Mutating a helical minibinder against Immunity protein 44

The target was Immunity protein 44 from Bacillota, or possibly one domain of it: MDFDKSSIEEEYAGQDRYRIVICGANSYDKKYYFNKKFDNLPTNIKEELHIICVLFTEEAGGIFTISFTPFGHIEFDTRHEEGDLLYDEISARLLIKEIRMRKREMLDALSIYFRVTFLHQNPADLIENYEEEEP

The starting design was an 89-residue minibinder: METREERRKKLKDVMDAIAGLFLLHRILNGLFEKKEFFKELVEEFNKKFDEYVDNPEALEKFHERQLELLEDAPEMQEIWRKLFGQLFE

Backbone model:
């Protein structure tokens, strides 16, 4: 692991064959990473993702990333250094649950965006399915 | 130096990028005001895709027409201009 700059960027950008990292925050070096592949997302969405990641690591510590799975679902990943007594795993799990609840619409929209843009799925099919799932 | 297959892929990738962003805006903003516009756009593109690959004049007219249809949706028009415009550079 390199102490140098951009450790999240270097570690996650295009390295994981099963996941594509959108963004992440590292509480140990106080850095935020955003994947340039998604630069065309609206500015307000990128700002919200930034806030989510930074607030998460301020509350729970460690390293937090938001990623797309190969099927286009949103996944959250947390890690911490060995011996980090300040990392709060219980708070991390509660925060992830809260994010999924409070930001459900944004996360669903991001999933659909990825599936159309990068997985080339038919937009008409995705609109139909999304509208059926809304309460 | 682009082959036909490379032009075809580039056009498809640009349209899927635009479609993904349009859907994201529809979901988050509650409504893309012209719901029929999006469905007609997808249908027209799929129907005339090979023509747009092979005919630069038709492609340019398609581009200009979409900019006109998006005059009342400036954020979506900007997305279209930024991404689709790349095909002419």
């Amino acid at each position: 692991m390199d102490f140098d700059k951009s450790s999240i960027e270097e570690e996650y950008a295009g390295q994981d064959r099963y996941r594509i990292v959108i963004c992440g925050a590292n509480s140990y070096d106080k850095k935020y990473y955003f994947n340039k592949k998604f630069d065309n997302l609206p500015t307000n969405i990128k700002e919200e993702l930034h806030i989510i990641c930074v607030l998460f690591t301020e509350e729970a510590g460690g390293i937090f990333t938001i990623s797309f799975t190969p099927f286009g679902h949103i996944e959250f990943d947390t890690r911490h250094e060995e011996g980090d007594l300040l990392y709060d795993e219980i708070s991390a799990r509660l925060l992830i649950k809260e994010i999924r609840m409070r930001k459900r619409e944004m996360l669903d929209a991001l999933s659909i965006y990825f599936r159309v843009t990068f997985l080339h799925q038919n937009p008409a099919d995705l609109i139909e399915n999304y509208e059926e799932e809304e309460p | 130096m682009e082959t036909r297959e490379e032009r075809r892929k580039k056009l498809k990738d640009v349209m899927d990028a635009i479609a993904g962003l349009f859907l994201l805006h529809r979901i988050l903003n509650g409504l893309f005001e012209k719901k029929e516009f999006f469905k007609e756009l997808v249908e027209e593109f799929n129907k005339k895709f090979d023509e747009y690959v092979d005919n630069p004049e038709a492609l340019e007219k398609f581009h200009e027409r979409q900019l006109e249809l998006l005059e009342d949706a400036p954020e979506m028009q900007e997305i279209w201009r930024k991404l689709f415009g790349q095909l002419f550079e």

The site was a largely helical surface with a hydrophobic middle, formed by target residues Pro42, Ile45, Met106, Ala109, Leu110 and Tyr113. It continued past Val116 and His120 to Pro123, Ile127 and Tyr130, with glutamates along its edges. The binder laid its leucine-rich first helix across this surface, while its second helix covered the Pro123 end.

All structures and binding outcomes described here were computed rather than measured. Each variant was made from, and compared with, the best design so far, called the reference.

1. The first variant combined p.Gly20Ala and p.Ile27Val in the binder's first helix. Gly20 had only grazed target Tyr113, Val116 and Thr117, while Ile27 had rested against target Glu105, Ala109 and Tyr130. The result was a far poorer predicted binder, with no reliable placement on the target. An added methyl group may have crowded the helix away from the surface, or the shorter valine may have lost useful packing; the pair did not separate these explanations.

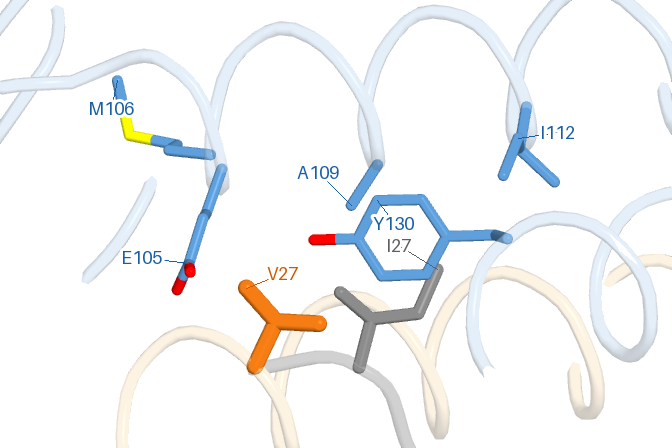
The p.Ile27Val mutation, with the old side chain in gray, the new one in orange, and target residues including Glu105, Ala109 and Tyr130 in blue. Dashes in these pictures mark polar contacts in a single prediction; the text goes by what most predictions agree on, which may be fewer bonds.

2. Next came p.Leu21Met and p.His25Asn, a helical turn apart. Leu21 had contacted target Asn40 and Tyr113, and His25 had leaned on target Pro42. This variant was a poorer predicted binder. Met21 kept the leucine's partners and added Pro42, but Asn25 hardly reached that proline. Losing the histidine ring's packing was one plausible cost, and the greater flexibility of methionine was another.

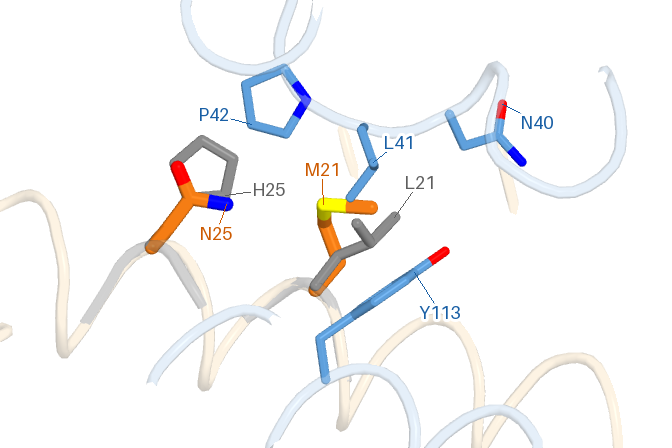
Mutations p.Leu21Met and p.His25Asn beside target Asn40, Leu41, Pro42 and Tyr113.

3. The third variant carried p.Asp16Asn and p.Gly20Val. Asp16 had made a backbone hydrogen bond with target Thr117 and had both touched and hydrogen-bonded to target His120; Gly20 lay lightly against the neighbouring surface. A far poorer predicted binder resulted, and no dependable complex emerged. Both variants that enlarged Gly20 had now lost their placement, suggesting little room for a side chain there, although neither changed it alone.

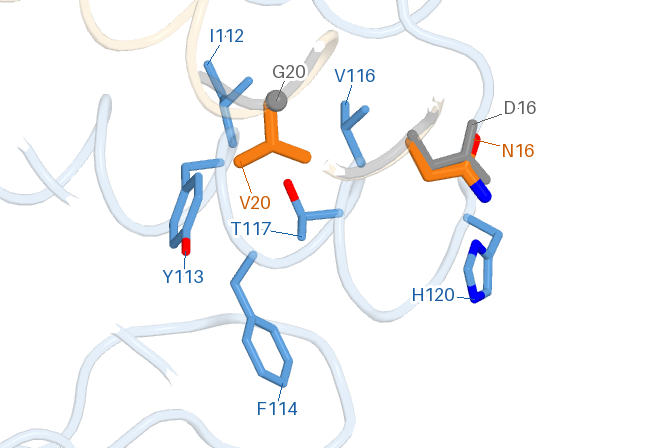
Mutations p.Asp16Asn and p.Gly20Val, overlaid on the earlier design's pose, near target Tyr113, Val116, Thr117 and His120.

4. A single mutation, p.Phe37Arg, changed a second-helix residue that had no persistent contact with the target. It gave a better predicted binder, which became the reference. Arg37 also stayed off the target, but binder Arg26 gained packing against target Ile127. The benefit was presumably indirect, perhaps a shift in how the binder's helices sat together, since contacts at position 37 did not explain it.

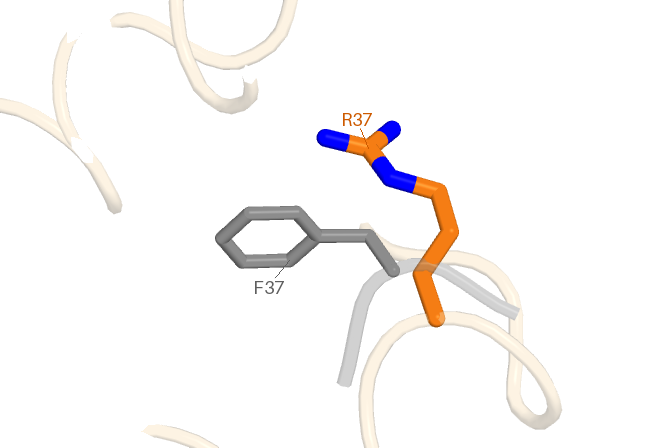
The p.Phe37Arg mutation, with no target residue near enough to be drawn.

5. The pair p.Leu24Glu and p.Leu28Gln altered the first helix. Leu24 had nestled among target Pro42, Ala109, Leu110 and Tyr113, and Leu28 against target Ile45, Glu105, Met106 and Ala109. The variant was a far poorer predicted binder and could not be positioned with confidence. Burying a carboxylate among hydrophobic groups strips it of water without supplying a partner, which made Glu24 the likelier cause, though Gln28 may have contributed.

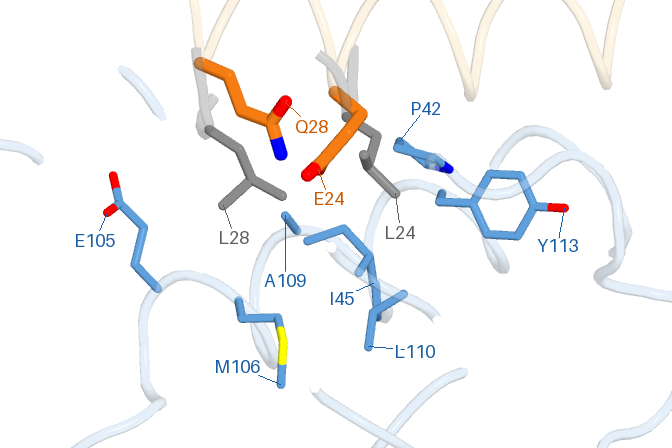
Mutations p.Leu24Glu and p.Leu28Gln, overlaid on the earlier design's pose, with target Pro42, Ile45, Met106, Ala109 and Tyr113.

6. In this variant, p.Glu2Leu accompanied p.Leu28His. Glu2, in a loop at the binder's amino terminus, had no lasting target contact, whereas Leu28 lay against target Ile45, Glu105, Met106 and Ala109. Together they made a better predicted binder, and both were carried forward. His28 retained Ile45 and Met106 and formed a hydrogen bond to target Glu48. A ring that can both pack and donate a hydrogen bond plausibly suited this border between nonpolar and acidic surface, but its share of the gain was not isolated.

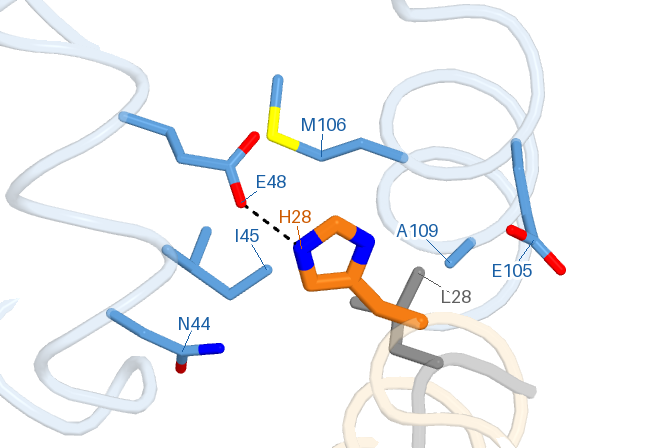
The p.Leu28His mutation among target Ile45, Glu48, Glu105 and Met106.

7. Then came p.Arg26Met in the first helix and p.Leu70Val in the third. Arg26 had formed a salt bridge with target Glu131 in the starting design, but in the current reference neither residue steadily touched the target. The variant was a better predicted binder and took over as the reference. Met26 packed against target Ile127, binder Lys39 reached target Ala124, and binder Glu75 reached target Pro42. Meanwhile, binder His28 lost its hydrogen bond to target Glu48, and binder Glu36 approached the similarly charged target Glu128. Broader packing may have outweighed those costs, with either mutation or both responsible.

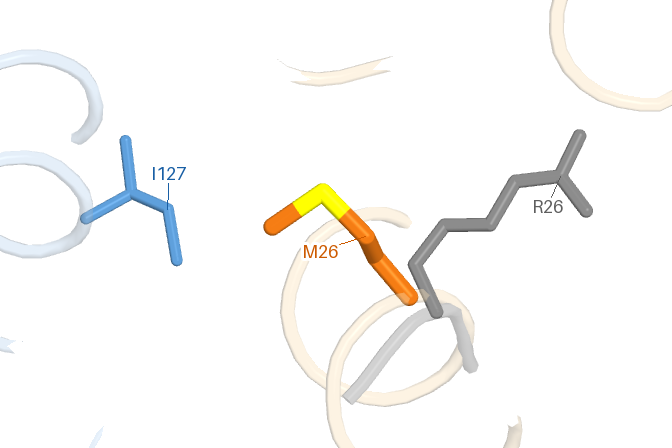
The p.Arg26Met mutation next to target Ile127.

8. The next pair was p.Leu24Arg and p.Glu75Val. Leu24 now sat among target Pro42, Ile45, Ala109, Leu110 and Tyr113. Glu75, on the fourth helix, touched target Pro42 and Thr43 and hydrogen-bonded to the threonine's backbone and side chain. This was a far poorer predicted binder, lacking a credible bound arrangement. A long, charged arginine probably fitted the hydrophobic patch badly, and a valine side chain could not have replaced the glutamate's hydrogen bonds.

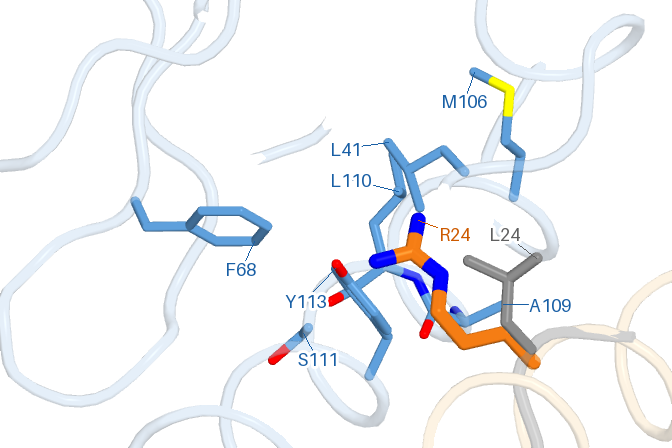
The p.Leu24Arg mutation, overlaid on the earlier design's pose, near target Leu41, Met106, Ala109, Leu110 and Tyr113.

9. On its own, p.Val42Ala shortened a second-helix side chain that had rested on target Pro123. The variant was about as good a predicted binder as the reference, which stayed in place. Ala42 only brushed the proline, so the valine's packing appeared to contribute little, perhaps because other binder residues also covered that ring.

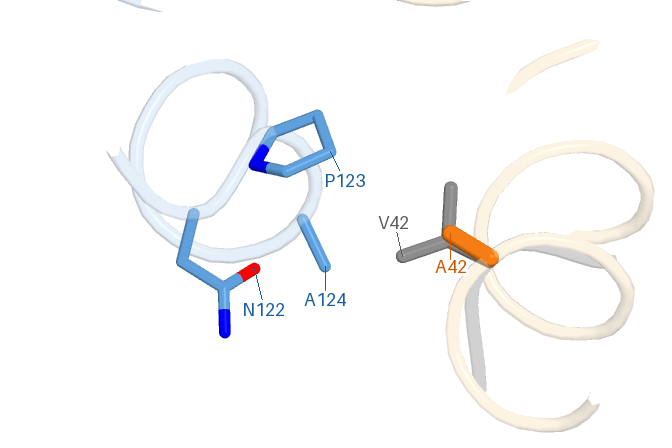
The p.Val42Ala mutation beside target Asn122, Pro123 and Ala124.

10. Another variant joined p.Leu21Tyr to p.Phe38Pro. Leu21 had lain against target Asn40, Leu41 and Tyr113, and Phe38 against target Pro123. It proved a far poorer predicted binder. Tyr21 traded Tyr113 for target Pro42, and Pro38 merely skimmed target Ile127, which lost its packing with binder Met26, Ile27 and Lys35. New contacts, including hydrogen bonds from binder His28 and Asn29 to target Glu48 and Asn44 respectively, did not compensate. Proline lacks the backbone hydrogen-bond donor that a helix uses and may have distorted the second helix, though the tyrosine could also have mattered.

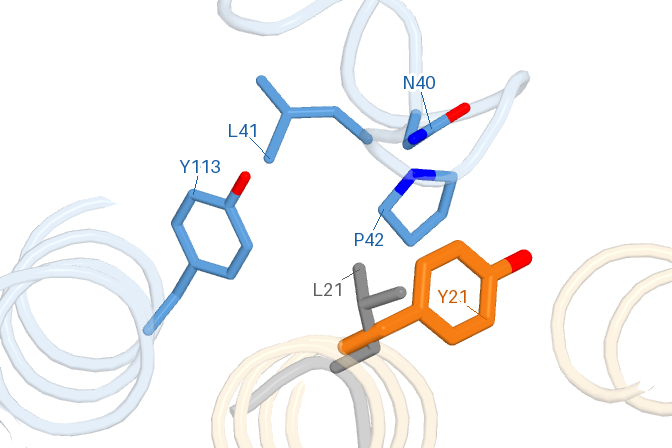
The p.Leu21Tyr mutation with target Asn40, Leu41, Pro42 and Tyr113.

11. With p.Asp16Phe, an aromatic ring replaced an aspartate that had touched target Val116 and His120 and hydrogen-bonded to the latter. The outcome was a comparable predicted binder, and the mutation was not kept. Phe16 preserved the packing without the hydrogen bond. That bond was apparently dispensable or offset by nonpolar contact, which cast further suspicion on p.Gly20Val in the third variant.

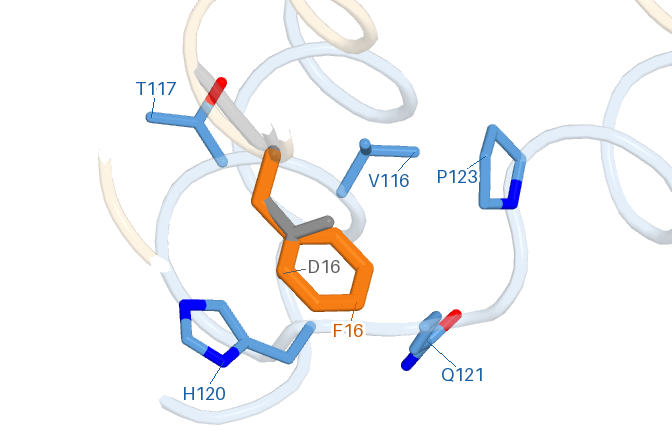
The p.Asp16Phe mutation near target Val116, Thr117 and His120.

12. The mutations p.Leu21Ile and p.Leu24Ala came together. Leu21 had met target Asn40, Leu41 and Tyr113, while Leu24 had occupied the central hydrophobic patch. The variant was neither a clearly better nor a clearly poorer predicted binder, so the reference stood. Ile21 contacted target Asn40, Pro42 and Tyr113, and Ala24 reached only target Pro42 and Ala109. Binder Glu75 lost its packing on Pro42, but binder His28 and Asn29 gained hydrogen bonds to target Glu48 and Asn44, and binder Phe38 gained target Ile127. These adjustments may have made up for the smaller side chain.

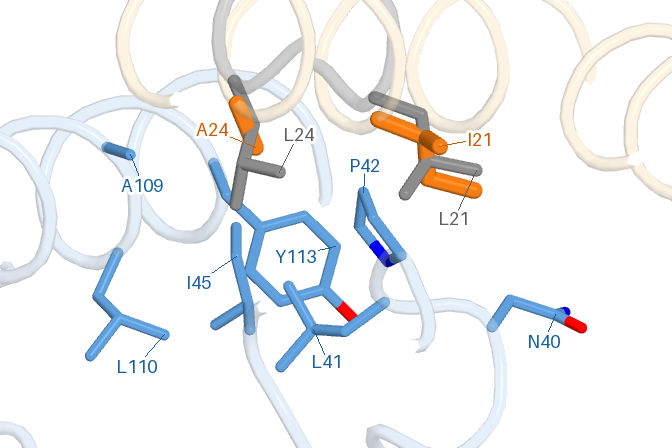
Mutations p.Leu24Ala and p.Leu21Ile facing target Asn40, Pro42, Ala109 and Tyr113.

13. The single mutation p.Leu24Lys again replaced the leucine lying among target Pro42, Ile45, Ala109, Leu110 and Tyr113. It produced a far poorer predicted binder with no trustworthy position on the target. Here the loss belonged to position 24 alone. Because alanine had been tolerated, while glutamate, arginine and lysine all accompanied large losses, buried charge was a likelier explanation than the absence of leucine.

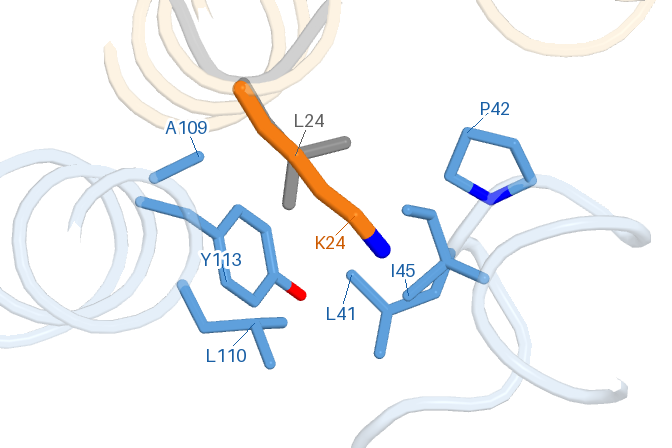
The p.Leu24Lys mutation, overlaid on the earlier design's pose, among target Pro42, Ile45, Ala109, Leu110 and Tyr113.

14. The combination of p.Leu21Val and p.Leu24Phe changed the leucine beside target Asn40, Leu41 and Tyr113, along with its neighbour in the hydrophobic patch. As a predicted binder it was about level with the reference, and it was not adopted. Val21 kept only Tyr113, whereas Phe24 held all the partners of Leu24 and added target Leu41 and Met106. The patch seemed to accept a large nonpolar ring, although any benefit may have been cancelled by reduced packing at position 21.

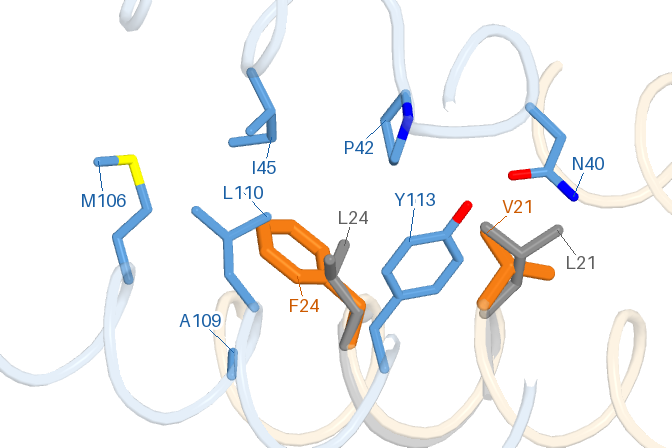
Mutations p.Leu24Phe and p.Leu21Val with target Pro42, Ile45, Met106, Leu110 and Tyr113.

15. In the second helix, p.Phe32Met was paired with p.Lys39Tyr. Phe32 had touched target Tyr130; Lys39 had lain along target Ala124 and Ile127 and formed a salt bridge with target Glu128. A similar predicted binder emerged, leaving the reference unchanged. Met32 contacted target Glu131 instead, and Tyr39 kept the packing without the salt bridge. Binder Ile27 gained target Glu105, binder Ala19 lost target Pro123, and binder Glu36 no longer sat near Glu128. Relief of that repulsion may have balanced the lost attraction.

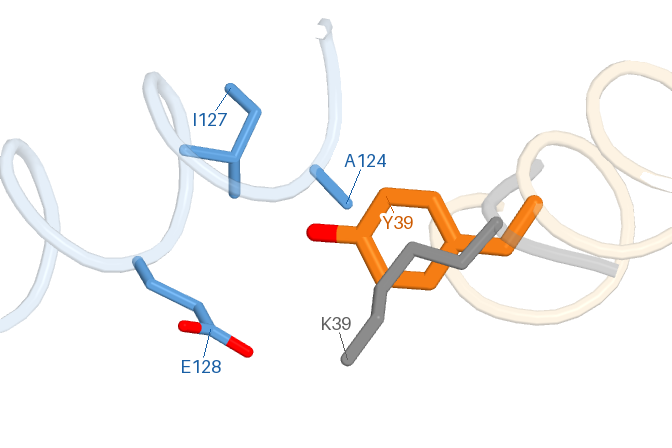
The p.Lys39Tyr mutation beside target Ala124, Ile127 and Glu128.

16. The pair p.Asp13His and p.Ala19Asn returned to the first helix. Asp13 had made only glancing contact with target His120, and Ala19 had sat against target Pro123. This variant was an essentially equivalent predicted binder and was not retained. His13 packed against His120, while Asn19 maintained the proline contact. Extra contact at this end of the site apparently added little.

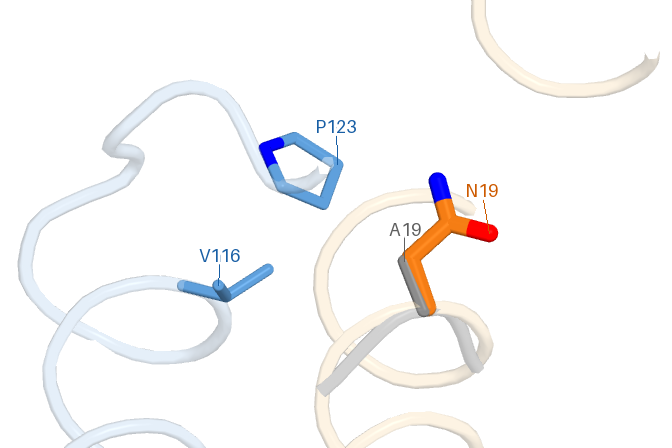
The p.Ala19Asn mutation near target Val116 and Pro123.

The best design overall was the seventh variant, carrying p.Glu2Leu, p.Arg26Met, p.Leu28His, p.Phe37Arg and p.Leu70Val. It was a far better predicted binder than the start, and its interface was modelled with confidence.

Its sequence was: MLTREERRKKLKDVMDAIAGLFLLHMIHNGLFEKKERFKELVEEFNKKFDEYVDNPEALEKFHERQLELVEDAPEMQEIWRKLFGQLFE

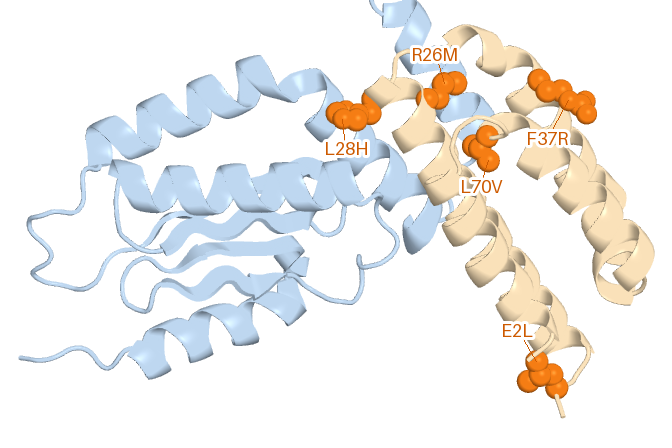
The whole final complex, with the target in pale blue, the binder in pale orange, and side chains that differ from the start as orange spheres.

Taken together, the predictions favored a nonpolar face on the binder's first helix. Leu21 and Leu24 covered the region around target Tyr113, while Leu23, Met26 and Ile27 gathered around target Ile127. Binder position 24 gave the clearest lesson: leucine served, and alanine or phenylalanine was tolerated alongside a branched nonpolar residue at position 21. Histidine at 28 and methionine at 26 belonged to favored pairs, and arginine at 37 helped without a steady target contact. Around this core, binder Phe38 covered target Pro123, and the fourth helix's Glu75, Met76 and Ile79 met the target stretch from Asn40 to Thr43, with Glu75 supplying hydrogen bonds. Binder positions 13, 16, 19, 32, 39 and 42 accepted the substitutions tried.

Above all, the predictions favored keeping charge out of binder position 24. More tentatively, since the evidence came from paired mutations, they favored retaining glycine at 20 and histidine at 25, and avoiding proline within the second helix.